The target is thioredoxin: MAKIINSNEFVEKVENTKGVVVVDFFATWCGPCKMLGPVFEGVSNEMVDKAEFFKVDIDKSSRIAQKYGIAAVPTMIIFKDGVPVENLAGFMPRENISRKVKAHL

The starting design is an 84-residue minibinder: SIERRRLKRQILRKLKILRRRKRIVEKKVKAAGGGAPKRDRDRLRDYRHKVNNLEEFVLIIDNNVPGEFFKYIKPYAEEIIGSP

Here is the predicted structure of the unmutated complex.
Amino acid sequence: MAKIINSNEFVEKVENTKGVVVVDFFATWCGPCKMLGPVFEGVSNEMVDKAEFFKVDIDKSSRIAQKYGIAAVPTMIIFKDGVPVENLAGFMPRENISRKVKAHL
Amino acid sequence: SIERRRLKRQILRKLKILRRRKRIVEKKVKAAGGGAPKRDRDRLRDYRHKVNNLEEFVLIIDNNVPGEFFKYIKPYAEEIIGSP
């Protein structure tokens, strides 16, 4: 299960990490986020040795959400070597997410 | 499908209403700075949440997401459409 991380963990696990890291920005009030959760988990299991996957609750880590311009949820951001390389706004199926992550490996 | 188009029309009608109401309350909250009544802050939050969810449902419909996901979103959308 992809770990929900806070602002301090985000620095260590995303911003200071080499390689590909995918972050699912979500909120507990967000219906489409609930649909994305299992899809995101499936991609994370598929790619366990290739990329890291984390979740951020935008209400608990609002500073991080603001820093990366999260205007709506769900939004996934693909980071490579600590730098955002792609922004995936809205719900999308597993295959679409997998393809986009693979493109940055 | 006829069902998806009908739902989308209902969502868009409700979005128009919610966006206008959100804008009105948002101006009140901004004008009050840190002193806005809790009722207005709660209303703004609720409008933002409803607007986000309905906008995402429109994207799900427009992107022709598979039928199982459409069946999942439909009751959530209808709940918001029927809300004040």

The site is a largely nonpolar surface around thioredoxin's Trp29-Cys30-Gly31-Pro32-Cys33 motif. The binder's second helix sets polar side chains against target Trp29 and nearby backbone, then continues across Pro32 toward Met35 and Phe91. Its third helix covers target Met35, Val39 and Phe91.

Every effect on binding described here, like every structure, comes from computation rather than experiment. Each design is made from and compared with the template, the best design so far.

## Asn52Leu and Glu56Ile

Do Asn52Leu and Glu56Ile together help, hurt or make no difference? They hurt predicted binding. In the template, binder Asn52 lies against target Trp29 and hydrogen-bonds to the Val73 backbone, while binder Glu56 touches target Pro32, Val73 and Pro74. The variant cannot be placed reliably. Losing the hydrogen bond may contribute, but the two edits cannot be separated.

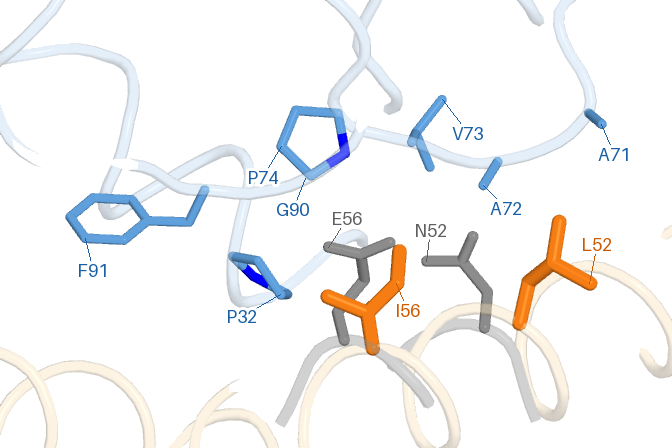
Asn52Leu and Glu56Ile near target Pro32, Val73 and Pro74, with old side chains gray, new ones orange and target residues blue. Dashes in these pictures mark polar contacts in a single prediction; a bond that most other predictions lack is treated as absent in the text.

## His49Asn and Ile60Ala

Is His49Asn with Ile60Ala predicted to strengthen or weaken binding? To weaken it. Binder His49 rests against target Trp29 and hydrogen-bonds to it, and binder Ile60 meets target Met35 and Phe91. No dependable arrangement emerges for the variant. Both replacements are smaller, so either might leave a gap.

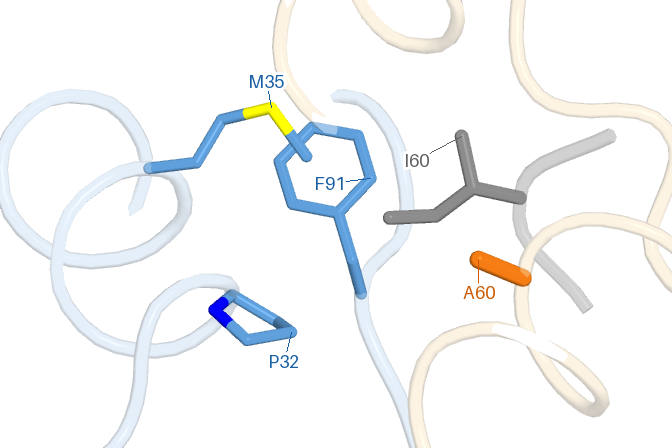
Ile60Ala beside target Pro32, Met35 and Phe91.

## Asn52Met

Is complex formation favoured or disfavoured by Asn52Met alone? Disfavoured, the prediction says. Methionine cannot reproduce asparagine's hydrogen bond to the target Val73 backbone. Perhaps nothing offsets that loss in this template, though the variant's placement is too uncertain to tell.

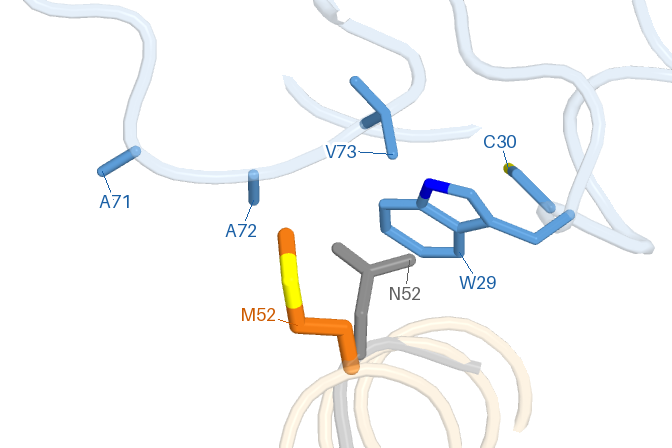
Asn52Met near target Trp29, Ala72 and Val73.

## Asn53Leu

Is the Asn53Leu variant predicted to bind more strongly? No, it appears to bind more weakly. Binder Asn53, in the second helix, hydrogen-bonds to the backbone of target Trp29 and Gly31. Leucine is similar in size but has no polar group, which may explain why no convincing complex emerges.

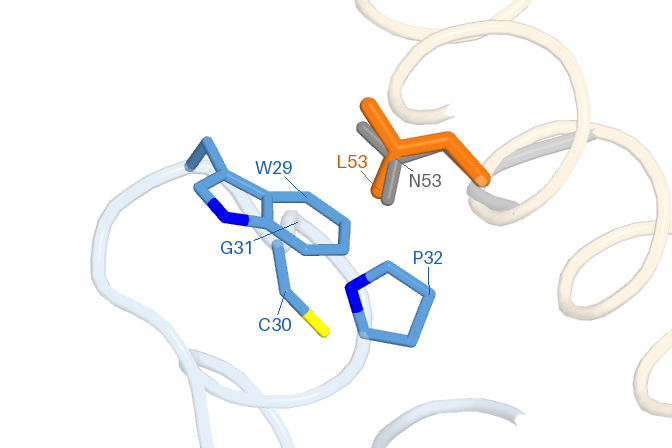
Asn53Leu, laid onto the template's pose, with target Trp29, Gly31 and Pro32.

## Tyr72Gln

If we introduce Tyr72Gln, should we expect the binder to improve? No, expect no meaningful change. Glutamine touches target Met35 from the third helix, as tyrosine does, so the ring seems dispensable. Binder Val65 loses its contact with target Phe91. The starting design remains the template.

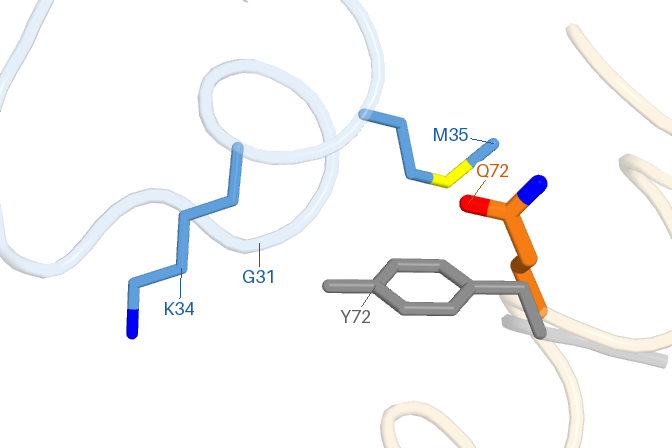
Tyr72Gln beside target Gly31, Lys34 and Met35.

## Ile60Met

How should we rate Ile60Met? It helps predicted binding, and this design becomes the template. Methionine keeps isoleucine's contacts with target Met35 and Phe91 and adds Pro32, although binder Phe69 loses touch with Met35. A longer, unbranched side chain plausibly fits this nonpolar patch better.

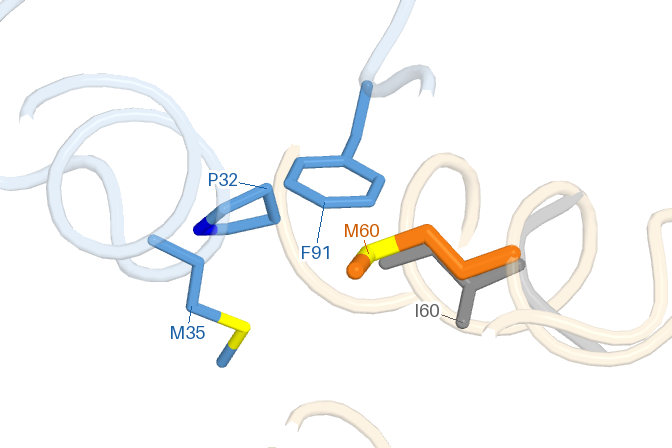
Ile60Met among target Pro32, Met35 and Phe91.

## His49Val and Asn53Tyr

Should His49Val with Asn53Tyr strengthen or weaken binding? The pair is predicted to weaken it greatly. The original side chains supply hydrogen bonds to target Trp29 and Gly31, and the variant has no trustworthy placement. Valine cannot make such bonds, and tyrosine may be too bulky to replace asparagine. Either edit could be responsible.

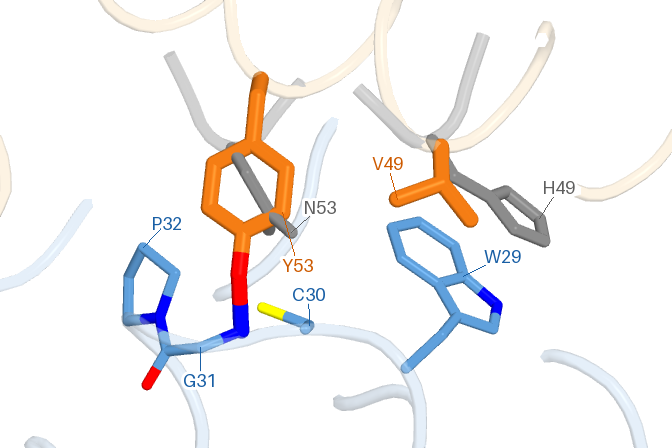
His49Val and Asn53Tyr near target Trp29, Gly31 and Pro32.

## Met60Ile and Phe69Trp

Do Met60Ile and Phe69Trp favour or disfavour the complex? They strongly disfavour it in the prediction. Binder Met60 meets target Pro32, Met35 and Phe91, and binder Phe69 meets Val39 and Phe91; the new contacts cannot be established. The first edit undoes an earlier gain, and tryptophan's larger ring may add crowding.

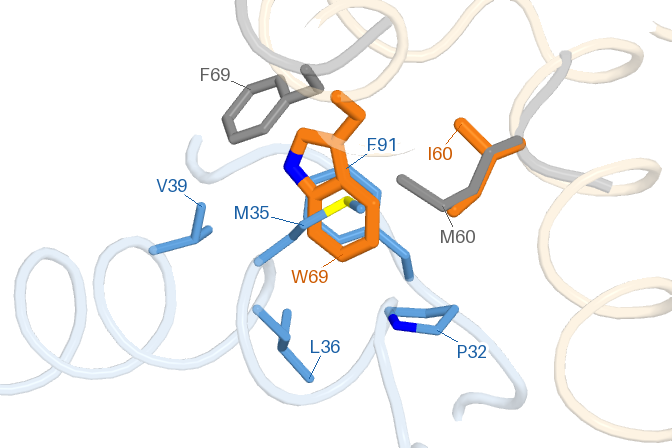
Met60Ile and Phe69Trp, laid onto the template's pose, with target Pro32, Met35, Val39 and Phe91.

## Phe57Glu

Is the Phe57Glu variant predicted to bind more strongly? No, far more weakly. The binder's ring lies against target Pro32 and Met35, and with glutamate there the modelled complex is unreliable. Trading a broad nonpolar face for a charge probably costs both close packing and the energy of stripping away water.

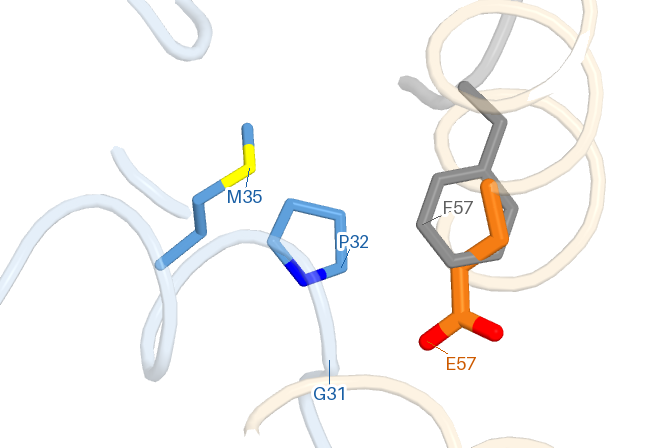
Phe57Glu beside target Gly31, Pro32 and Met35.

## Leu59Arg and Ile73Leu

With Leu59Arg and Ile73Leu, should we expect a better binder? Yes, improvement is expected, and both edits enter the template. Binder Leu59 has no lasting contact, whereas arginine just grazes target Gly90. Binder residue 73 touches target Met35 before and after. Elsewhere, binder Asn53 gains target Pro32 and binder Glu56 loses target Val73. These small shifts neither explain the gain nor single out an edit.

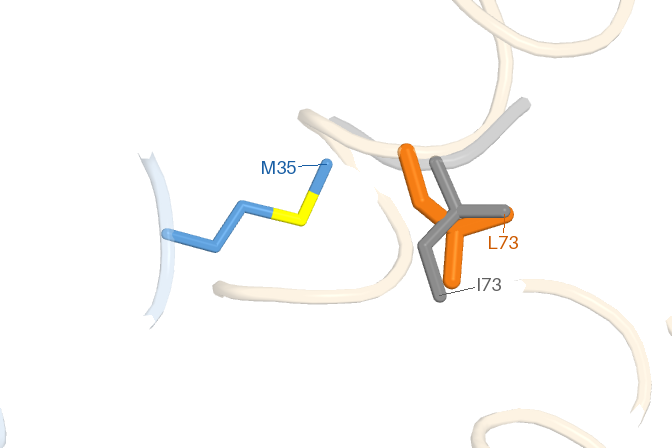
Ile73Leu beside target Met35.

## Leu73Ala

Is Leu73Ala helpful, harmful or neutral? Harmful to predicted binding. Alanine still reaches target Met35, but binder Phe57 no longer does. The shorter side chain probably covers that methionine less fully than leucine or isoleucine.

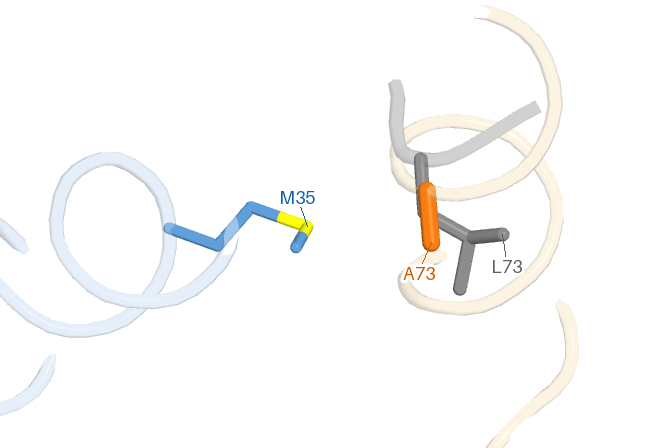
Leu73Ala beside target Met35.

## Asn52Met and Tyr72Gln

Are Asn52Met and Tyr72Gln together predicted to strengthen or weaken binding? To strengthen it greatly, and both are carried forward. Binder Met52 keeps target Trp29 and exchanges Val73, including the hydrogen bond, for Ala72. Binder Gln72 stays against target Met35. The wider interface shifts: binder Phe57, Pro66 and Phe69 gain target Gly31, Pro93 and Met35 respectively, while binder Asn53, Glu56 and Phe57 lose Pro32, Pro74 and Met35.

In the starting design, one of these edits is unfavourable and the other neutral. Their effect therefore seems to depend on each other, on the intervening edits, or on both.

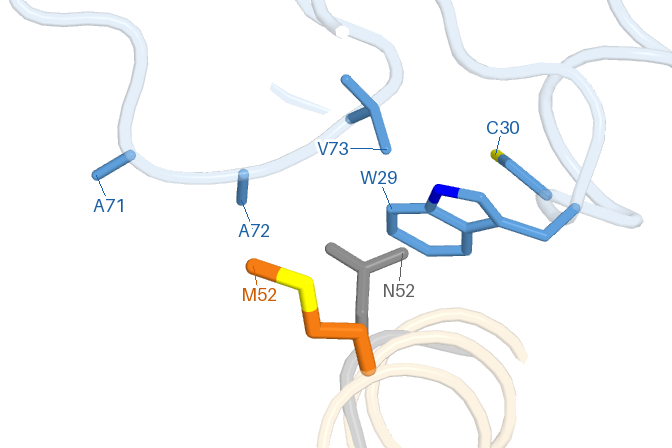
Asn52Met with target Trp29, Ala72 and Val73.

## Phe69Met and Tyr76Trp

Is complex formation favoured by Phe69Met with Tyr76Trp? No, it is predicted to be strongly disfavoured. In the third helix, Met69 keeps target Met35 and Phe91 but loses Val39, and Trp76 keeps target Gly31 and Lys34 but loses Met35. Binder Pro66 also leaves target Pro93, although binder Met60 picks up Pro32. Thinner nonpolar coverage, from either edit, is a likely cause.

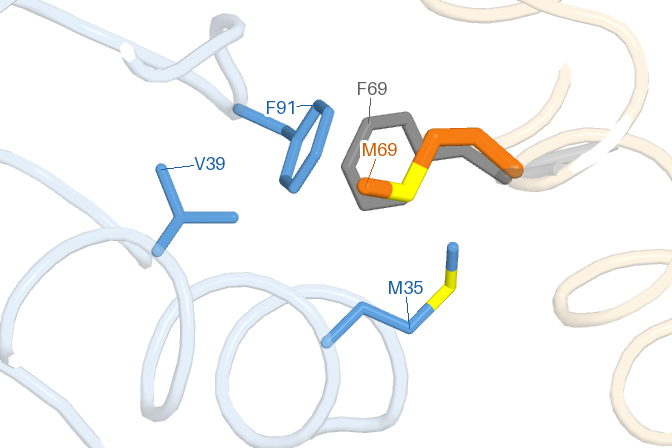
Phe69Met among target Met35, Val39 and Phe91.

## Met52Asp

Is the Met52Asp variant predicted to bind more strongly? No, it appears comparable, so Met52 stays. Aspartate retains the contact with target Trp29 and loses Ala72. Since a short, charged residue serves about as well, methionine's nonpolar reach seems inessential in this template.

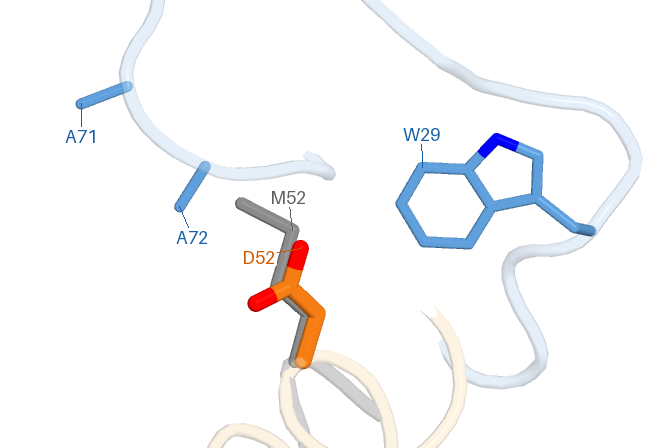
Met52Asp near target Trp29, Ala71 and Ala72.

## Asn53Ala and Glu56Asp

If we introduce Asn53Ala and Glu56Asp, should the binder improve? No, expect a steep decline. Alanine removes the amide that bonds to the backbone of target Trp29 and Gly31. Binder Glu56 now touches target Pro32 and Gly90 and hydrogen-bonds to the Phe91 backbone, which the shorter aspartate may not reach. With two edits and no credible bound structure, the cause stays open.

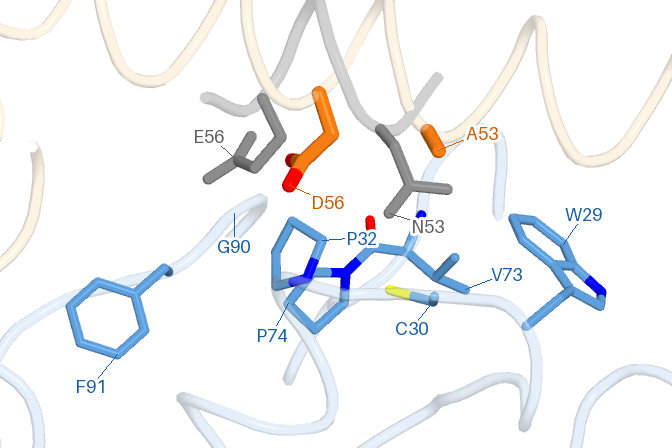
Asn53Ala and Glu56Asp near target Trp29, Pro32, Gly90 and Phe91.

## Glu56Arg and Phe69Leu

Do Glu56Arg and Phe69Leu help or hurt? They hurt predicted binding badly, leaving the binder's position unresolved. Arginine reverses the charge and adds bulk where glutamate bonds to the target Phe91 backbone. Leucine offers less surface than phenylalanine to target Met35, Val39 and Phe91. Either change could matter.

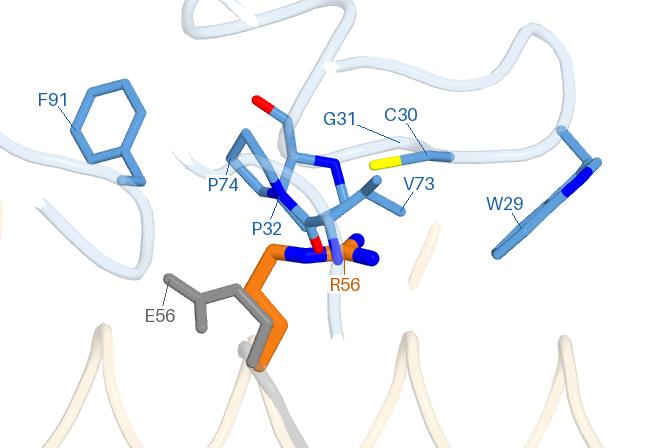
Glu56Arg, laid onto the template's pose, with target Pro32, Val73, Pro74 and Phe91.

## Met60Val and Tyr76Glu

Does Met60Val with Tyr76Glu strengthen or weaken predicted binding? It weakens it greatly. Binder Val60 keeps target Phe91 but loses Met35. Binder Glu76 replaces tyrosine's contacts with target Gly31, Lys34 and Met35 by a salt bridge to Lys34, and binder Pro66 loses target Pro93. The new charge pair apparently cannot make up for the combined loss of packing.

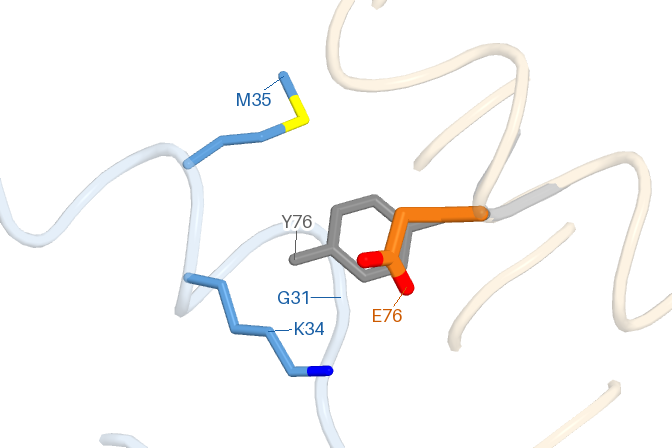
Tyr76Glu beside target Gly31, Lys34 and Met35.

## Phe57Val

Is the complex favoured or disfavoured by Phe57Val? Disfavoured, as computed. Phenylalanine lies over target Gly31 and Pro32, whereas valine makes no consistent contact. Binder Tyr76 also loses target Lys34 and Met35. Binder Glu56 and Met60 gain target Pro74 and Pro32, and binder Arg59 bonds to the target Ala89 backbone, seemingly without compensating. Position 57 appears to need reach as well as nonpolar character.

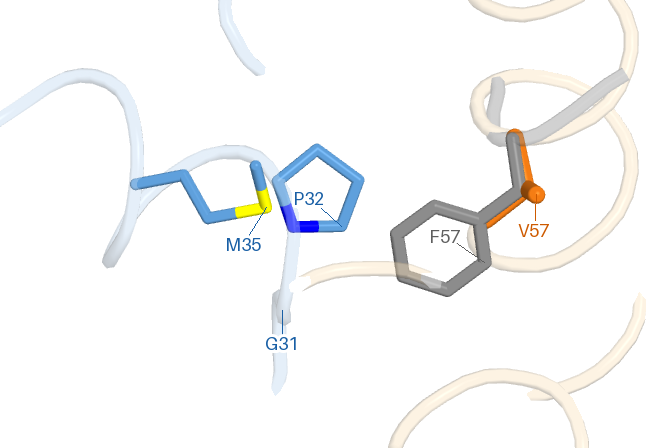
Phe57Val beside target Gly31, Pro32 and Met35.

## Phe69Glu

Is the Phe69Glu variant predicted to bind more strongly? No, it appears to bind more weakly. Glutamate still touches target Met35 and Phe91 but loses Val39. It probably fills this nonpolar patch less well than the ring, while bringing a charge with no evident partner.

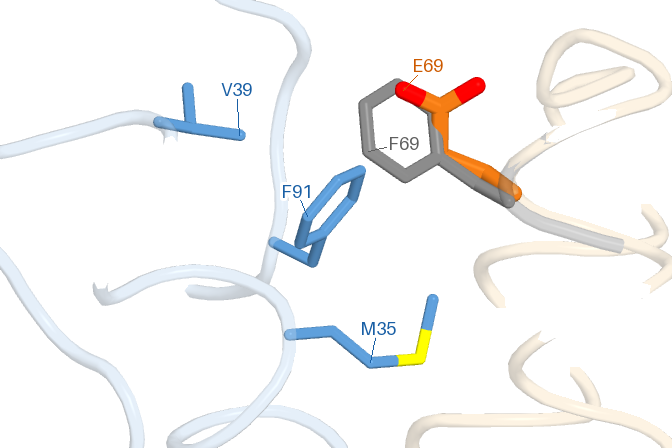
Phe69Glu among target Met35, Val39 and Phe91.

## What thioredoxin asks of a binder

The best design carries Asn52Met, Leu59Arg, Ile60Met, Tyr72Gln and Ile73Leu. It is predicted to bind far better than the start, with a confidently modelled interface.

Its sequence is: SIERRRLKRQILRKLKILRRRKRIVEKKVKAAGGGAPKRDRDRLRDYRHKVMNLEEFVRMIDNNVPGEFFKQLKPYAEEIIGSP

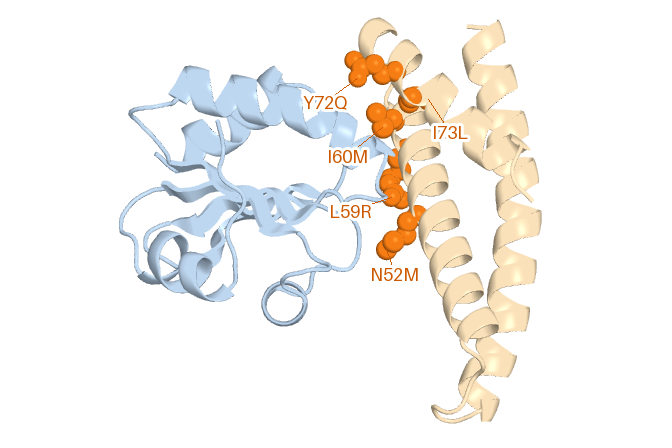
The whole final complex, with thioredoxin pale blue, the binder pale orange and side chains that differ from the start as orange spheres.

Along the binder's second helix, the predictions favour keeping hydrogen-bonding side chains: His49 for target Trp29, Asn53 for the Trp29 and Gly31 backbone, and Glu56 for the Phe91 backbone. The case is clearest for Asn53, the only one of these edited alone.

Over the nonpolar surface, they favour substantial, well-fitting side chains: binder Phe57 on target Gly31 and Pro32, Met60 on Met35 and Phe91, Phe69 reaching Val39, and Leu73 and probably Tyr76 covering Met35. Binder position 72 is more forgiving, and position 52 depends on context, accepting methionine or aspartate in the final design.

The predictions argue against shrinking binder positions 57 or 73, placing glutamate at 57 or 69, and replacing the Asn53 amide with a nonpolar group. They favour a binder that pairs with the target's exposed backbone while keeping Pro32, Met35 and Phe91 well covered.